Engineer: The target is the transcriptional regulator MraZ from Marinomonas sp.

Target sequence: MFRGIHQVSVDAKGRMSLPARLRDDLAQYDDDGVVVTIDPVSRCLLLYPLSEWELIQQKLDKLPTFQPQARRLQRLLVGHATDLEVDKAGRILLPAPLREFARLDKKLTILGQGKKLEIWSQEEWEAQREDYLSQDALEDLQTETMMDISL

Starting minibinder sequence: STPLEKKRAKEKKKRKKKFEAVLMKVKKLMEKKAKADGATAEAIQQEISNTLFGALEKLEAEEAATKDPVLKANVERYIFRMLRLILIFLL

Folding the sequences together gives this model.
Amino acid sequence: MFRGIHQVSVDAKGRMSLPARLRDDLAQYDDDGVVVTIDPVSRCLLLYPLSEWELIQQKLDKLPTFQPQARRLQRLLVGHATDLEVDKAGRILLPAPLREFARLDKKLTILGQGKKLEIWSQEEWEAQREDYLSQDALEDLQTETMMDISL
Amino acid sequence: STPLEKKRAKEKKKRKKKFEAVLMKVKKLMEKKAKADGATAEAIQQEISNTLFGALEKLEAEEAATKDPVLKANVERYIFRMLRLILIFLL
């Protein structure tokens, strides 16, 4: 289970080093790689171990056929999904289109989010964190807690 | 508070109440699904999906029809919240 906030960098070629803790967590999966795609709601990338992504893709394939927004969600998540390898130095080469989507440049923040990682520009993450601490976000959390719905 | 501010507050409260009703409906369906089996559980899952995507479609229509920038931003916030629910409950 991935957790914590990690500060890393990406070089001009798009290589990002994974912190040792996250590499150790990935090693617990008997997988040869990872899958990176976009987040449909935030300007960040989602990174899954290959086996976890395959479960997600199976669920996406079962979404209702006649729901236009379900098809849009499938296109966004599957269409941007890219199989990547962690090299021997513990680095991942992020494709340019994905880096452009998430506005990744130099300083990155990686969030451990259970079965996935989120990869943010440090600047974008700092702006999002300020929004999460706003009164509106606190009210949203209060509503979800009242409904006893795990989010 | 001005009449504009009062109208905005009333609309925001109405939208919050509608969102809570969707959550309550989904919660009840999840409780029914936990007690169901086979084809019945699958039919309930489909109803959950239809409820969430239906609510999203209505919010997107409201956003497109809304001129007031403050209310438009409020609708966009609920679109964001609905998308998060879809990702959590369906994936």

Analyst: All structures and binding outcomes here are computed predictions, not assay measurements.

Engineer: Estimate whether the binder edit Q46K improves, impairs, or maintains binding.

Analyst: Likely maintains. Q46, in the binder's second helix, only grazes target P64, and lysine finds no steady partner. Little is lost or gained, and the starting design remains the parent sequence, the one each edit is made on and compared with.

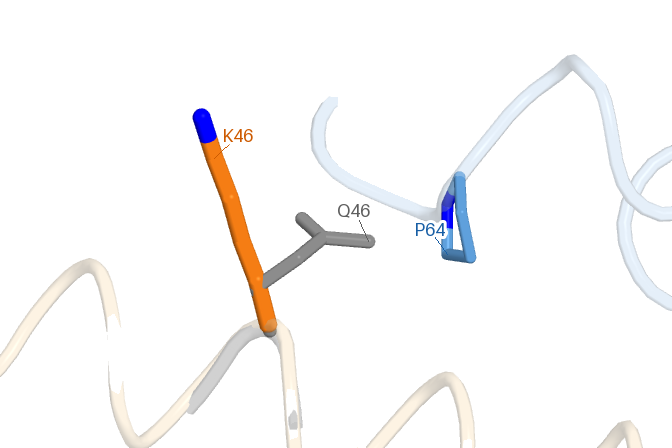
Binder edit Q46K beside target P64, with the old side chain gray, the new one orange and target residues blue. In every panel, a dashed line is a polar contact in that particular model; the text follows the consensus of the predictions, so the two can differ.

Engineer: Any binding benefit from N50F with L90E?

Analyst: No predicted benefit, no harm. In helix 2, binder N50 trades a hydrogen bond to target Q67 for phenylalanine packing against F66 and Q67. In helix 3, binder position 90 touches target L63 as either leucine or glutamate. The gains and losses may offset each other, and neither edit is kept.

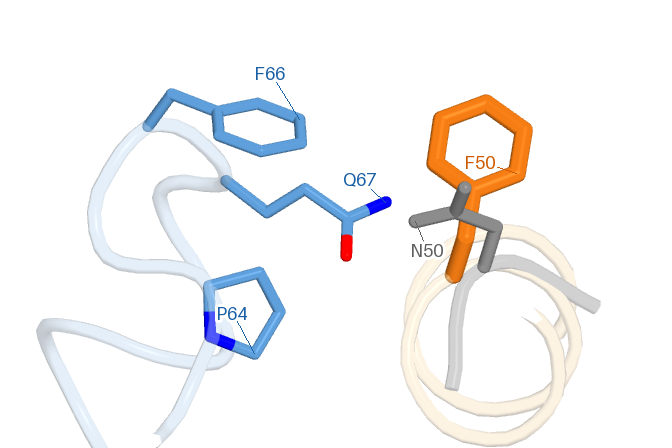
Binder edit N50F with target P64, F66 and Q67.

Engineer: Help me understand how N50R with R81N affects recognition of the target.

Analyst: Predicted recognition looks essentially the same. Binder R50 only brushes target Q67, losing the hydrogen bond. In helix 3, binder R81 lies against target D140, forming a salt bridge and a hydrogen bond to its backbone, whereas N81 has no lasting contact. The contacts don't explain why these losses are tolerated. The parent sequence stays.

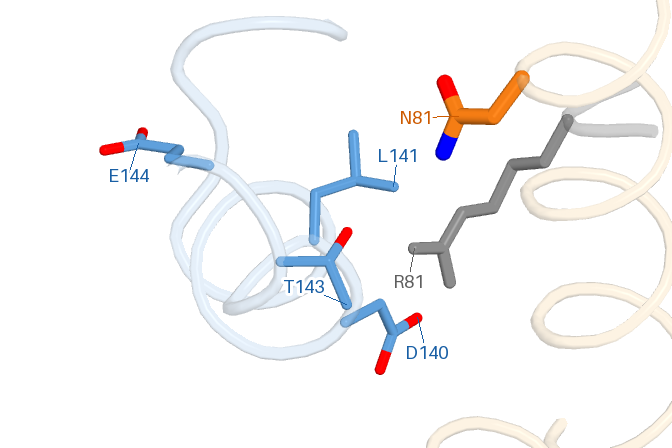
Binder edit R81N with target D140, L141, T143 and E144.

Engineer: Does F80W improve, impair, or maintain binding?

Analyst: It likely maintains it. Either aromatic ring at this helix 3 position rests on target V41, so the larger one reaches no new partner. Elsewhere, binder L91 moves from target K59 and L60 to I56 and L77. The edit is not carried forward.

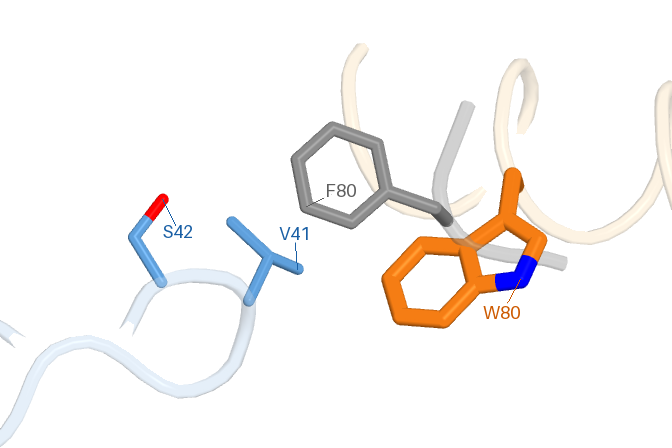
Binder edit F80W with target V41 and S42.

Engineer: Any binding benefit from S49F?

Analyst: Yes, a large predicted benefit. The small, polar S49 in binder helix 2 sits against target P64, while phenylalanine reaches target L63. Covering that leucine with a broad nonpolar ring plausibly explains the gain. Binder E42 also gains a salt bridge to target K62, and binder Q46 a hydrogen bond to its backbone, though binder K16 loses its bridge to target E139. S49F enters the parent sequence.

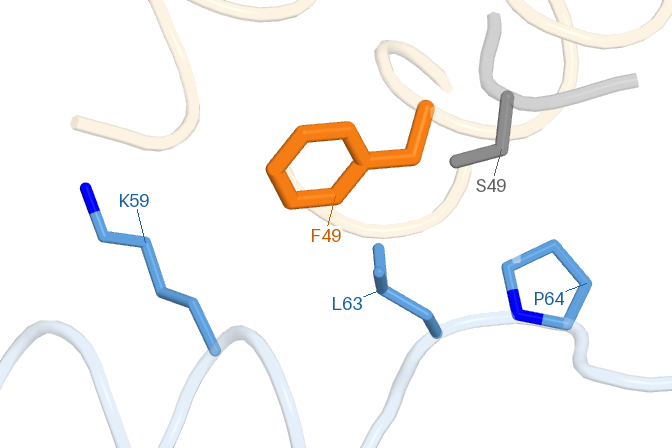
Binder edit S49F with target K59, L63 and P64.

Engineer: How do R81N and L91Y together affect recognition?

Analyst: Recognition is predicted to suffer. Binder position 81 loses its salt bridge to target D140 and touches L141 instead. The binder's terminal L91 nestles against target I56 and L77, while tyrosine moves to target L46, Y48 and K116. Since R81N is tolerated in an earlier pairing, suspicion falls on L91Y, but the background differs and neither edit is isolated. Both are dropped.

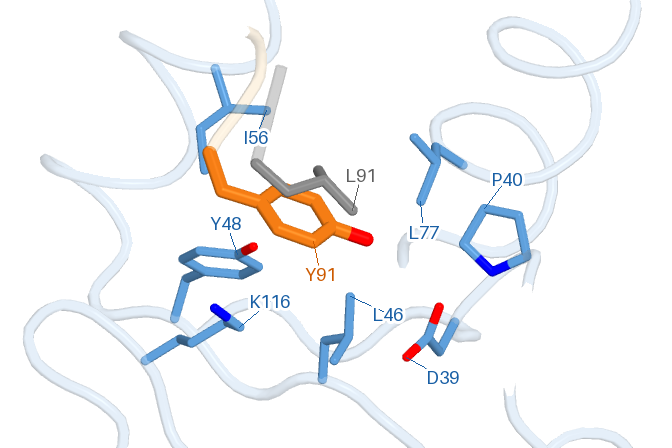
Binder edit L91Y with target residues including L46, Y48, I56, L77 and K116.

Engineer: Estimate whether R81I with L91N improves, impairs, or maintains binding.

Analyst: Likely impairs. Binder I81 touches target D140 and M146 but cannot form a salt bridge. Binder N91 hydrogen bonds to target Y48 and, through its backbone, to K59, but leaves I56 and L77, and the binder shifts on the target. The new polar contacts may not repay the lost nonpolar packing and charge pairing. The parent sequence is unchanged.

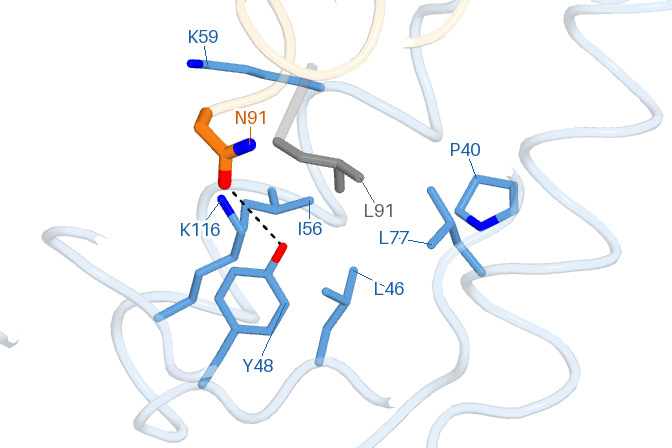
Binder edit L91N with target residues including Y48, I56, K59 and L77.

Engineer: Does E60R bring any binding benefit?

Analyst: No benefit and no harm are predicted. At this helix 2 position, both glutamate and arginine lie along target Q69 and hydrogen bond to it. Arginine puts a positive charge near target R72, which would normally repel it, but the preserved Q69 contact may matter more. The parent sequence keeps E60.

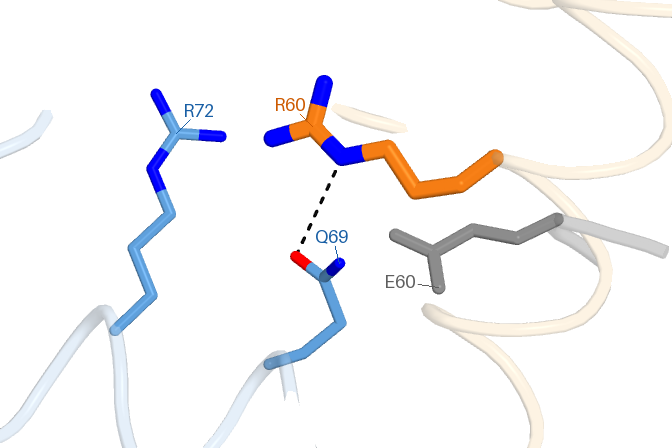
Binder edit E60R with target Q69 and R72.

Engineer: What happens to recognition with R77H and F89K?

Analyst: Modelled recognition suffers. R77, in binder helix 3, forms salt bridges with target D136 and D140 and a hydrogen bond to the D136 backbone. Histidine, shorter and mostly neutral, only skims D140. Binder position 89 loses its backbone hydrogen bond to target K59 and meets I149 instead. Losing the grip on the acidic patch is a plausible cause, though F89K may contribute. Neither is kept.

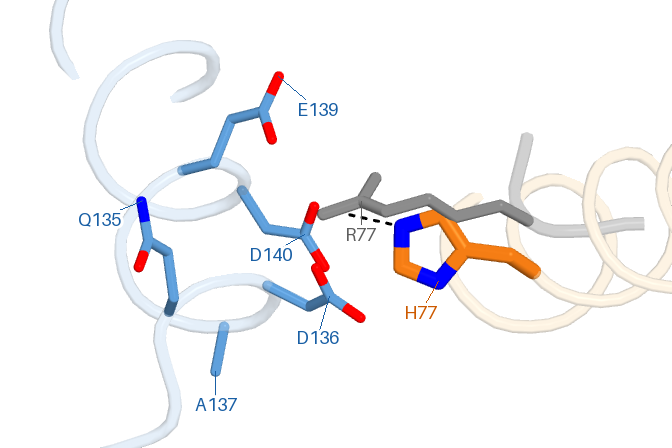
Binder edit R77H with target Q135, D136, A137, E139 and D140.

Engineer: Would F49Y with R84E improve, impair, or maintain binding?

Analyst: It would likely maintain it. Binder Y49 keeps a ring against target L63 and also reaches P64, consistent with an aromatic residue suiting this spot. In helix 3, R84E removes salt bridges to target D140 and E144, leaving faint contact with V41. Those bridges may be dispensable, or tyrosine may compensate. The parent sequence stands.

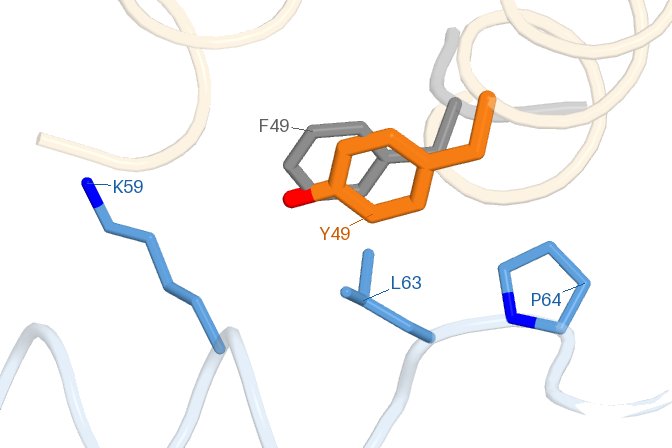
Binder edit F49Y with target K59, L63 and P64.

Engineer: Any binding benefit from F53R?

Analyst: None. It's predicted to be a severe liability. F53, in binder helix 2, sits among target L63, P64, Q67, Q69, A70 and L73. With arginine, the binder cannot be placed reliably, so there are no new contacts to interpret. A flexible, charged side chain probably fits poorly into this largely nonpolar hollow. F53 stays.

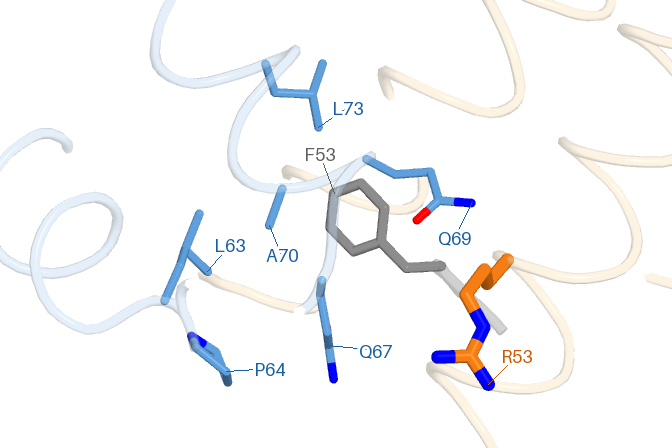
Binder edit F53R with target L63, P64, Q67, Q69, A70 and L73.

Engineer: Help me understand the effect of F53I with R81H on recognition.

Analyst: Predicted recognition suffers badly. Binder I53 still meets target Q67, Q69 and A70 but no longer reaches L63, P64 or L73. Binder H81 hydrogen bonds to target D140 in place of the salt bridge. Either edit could contribute, but alongside F53R, this design suggests that position 53 needs the ring's size and shape as well as its nonpolar character. Both edits are discarded.

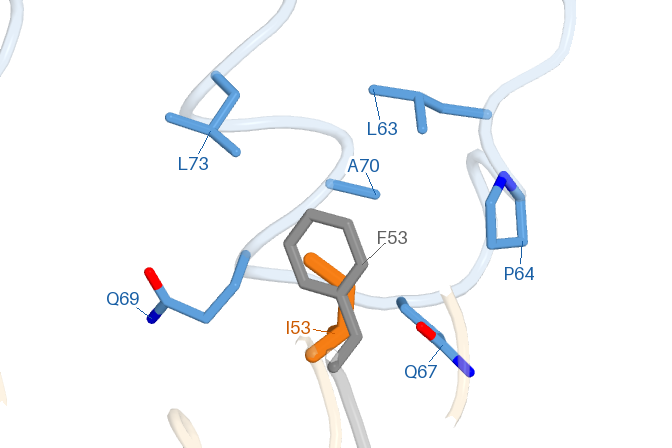
Binder edit F53I with target L63, P64, Q67, Q69, A70 and L73.

Engineer: Estimate whether N50I with F89L improves, impairs, or maintains binding.

Analyst: Likely improves. In the parent sequence, binder N50 has only glancing contact with target P64. Isoleucine settles against P64 and F66 in that target loop, and its backbone hydrogen bonds to Q67. Binder position 89 keeps its backbone hydrogen bond to target K59. Better nonpolar cover of the loop is a reasonable explanation, although the edits aren't separated. Both join the parent sequence.

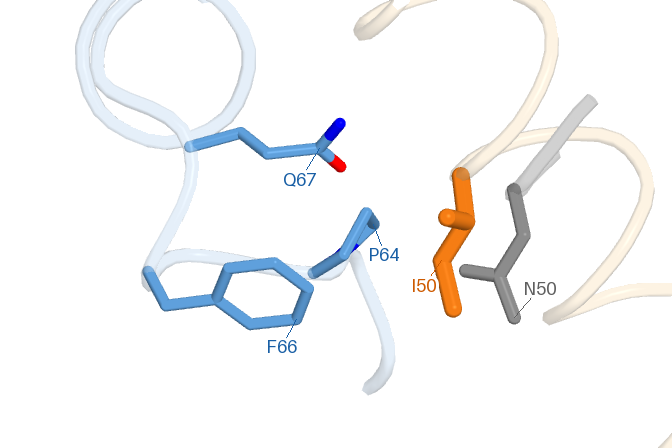
Binder edit N50I with target P64, F66 and Q67.

Engineer: Is there any binding benefit from E57G with L90I?

Analyst: Yes, a predicted benefit. Position 57, in binder helix 2, hardly meets target Q69 as either glutamate or glycine. Binder I90 keeps leucine's contacts with target L60 and L63 but gives up those with K59, while binder Q46 regains its hydrogen bond to the target K62 backbone. These contacts don't clearly explain the gain, especially as glycine usually destabilises helices. Both edits are carried forward.

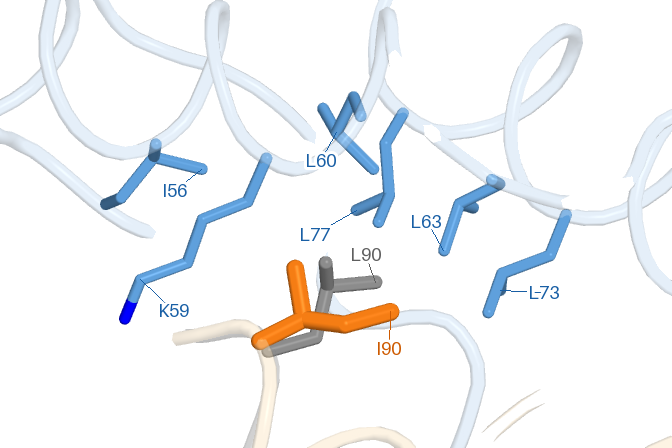
Binder edit L90I with target I56, K59, L60, L63, L73 and L77.

Engineer: How well does a design with I50T and I90W recognise the target?

Analyst: Recognition is predicted to be far worse. Binder T50 retains the backbone hydrogen bond to target Q67 but lets go of P64 and F66. Binder W90 leaves target L60 and L63 and just grazes K59, perhaps because it is too bulky to fit. Binder L83 and L87 also lose target L73. Nonpolar contact is lost at both edited sites, so neither edit can be singled out. The parent sequence keeps both isoleucines.

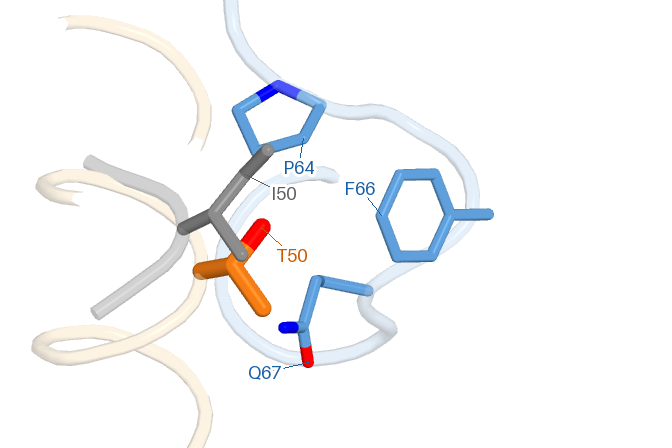
Binder edit I50T with target P64, F66 and Q67.

Engineer: Do M30Q and F80K together improve, impair, or maintain binding?

Analyst: They likely maintain it. M30, in binder helix 1, leans on target I149. Glutamine makes no stable contact, but binder K27 picks up I149. Binder K80 still touches target V41, presumably through the hydrocarbon part of its side chain. Together with F80W, this suggests that position 80 is permissive. Neither edit is retained.

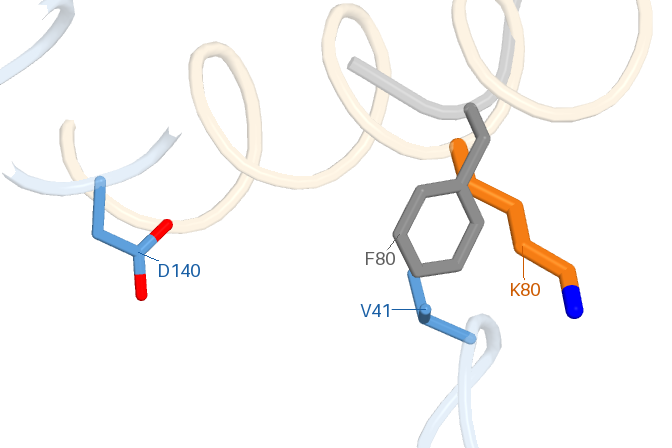
Binder edit F80K with target V41 and D140.

Engineer: Which design comes out best overall?

Analyst: The one carrying S49F, N50I, E57G, F89L and L90I. It is predicted to bind far better than the start, and its interface is modelled with confidence.

Its sequence is: STPLEKKRAKEKKKRKKKFEAVLMKVKKLMEKKAKADGATAEAIQQEIFITLFGALGKLEAEEAATKDPVLKANVERYIFRMLRLILILIL

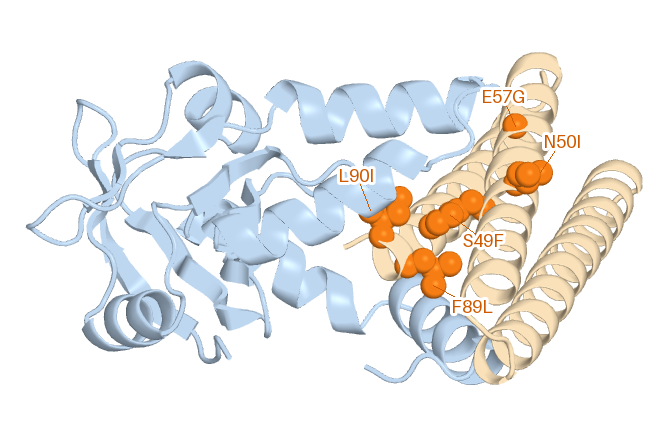
The whole final complex, with the target pale blue, the binder pale orange and side chains that differ from the start as orange spheres.

Engineer: What does this target want from a binder?

Analyst: Above all, the predictions favor nonpolar cover of the target stretch from L63 to L73 by binder helix 2. That means phenylalanine at 53, an aromatic ring at 49, and isoleucine at 50 against target P64 and F66. Positions 49 and 53 have the clearest support, because single edits isolate them.

At the binder's C-terminal end, they favor aliphatic side chains: L83 and L87 against target V41 and L73, I90 against target L60 and L63, and L91 against target I56. Binder helix 1 adds nonpolar contact, with L23 meeting target T143, M146 and M147. Binder R77, R81 and R84 pair with the target's acidic D136, E139, D140 and E144. R77 looks the most worth keeping, since some designs lose R81 or R84 without predicted harm. Binder positions 30, 46, 60 and 80 tolerate the replacements tried.

The predictions argue against arginine at binder position 53. With less certainty, because the edits come in pairs, they also disfavor isoleucine at 53, threonine at 50, tryptophan at 90, histidine at 77, lysine at 89, and tyrosine or asparagine at 91.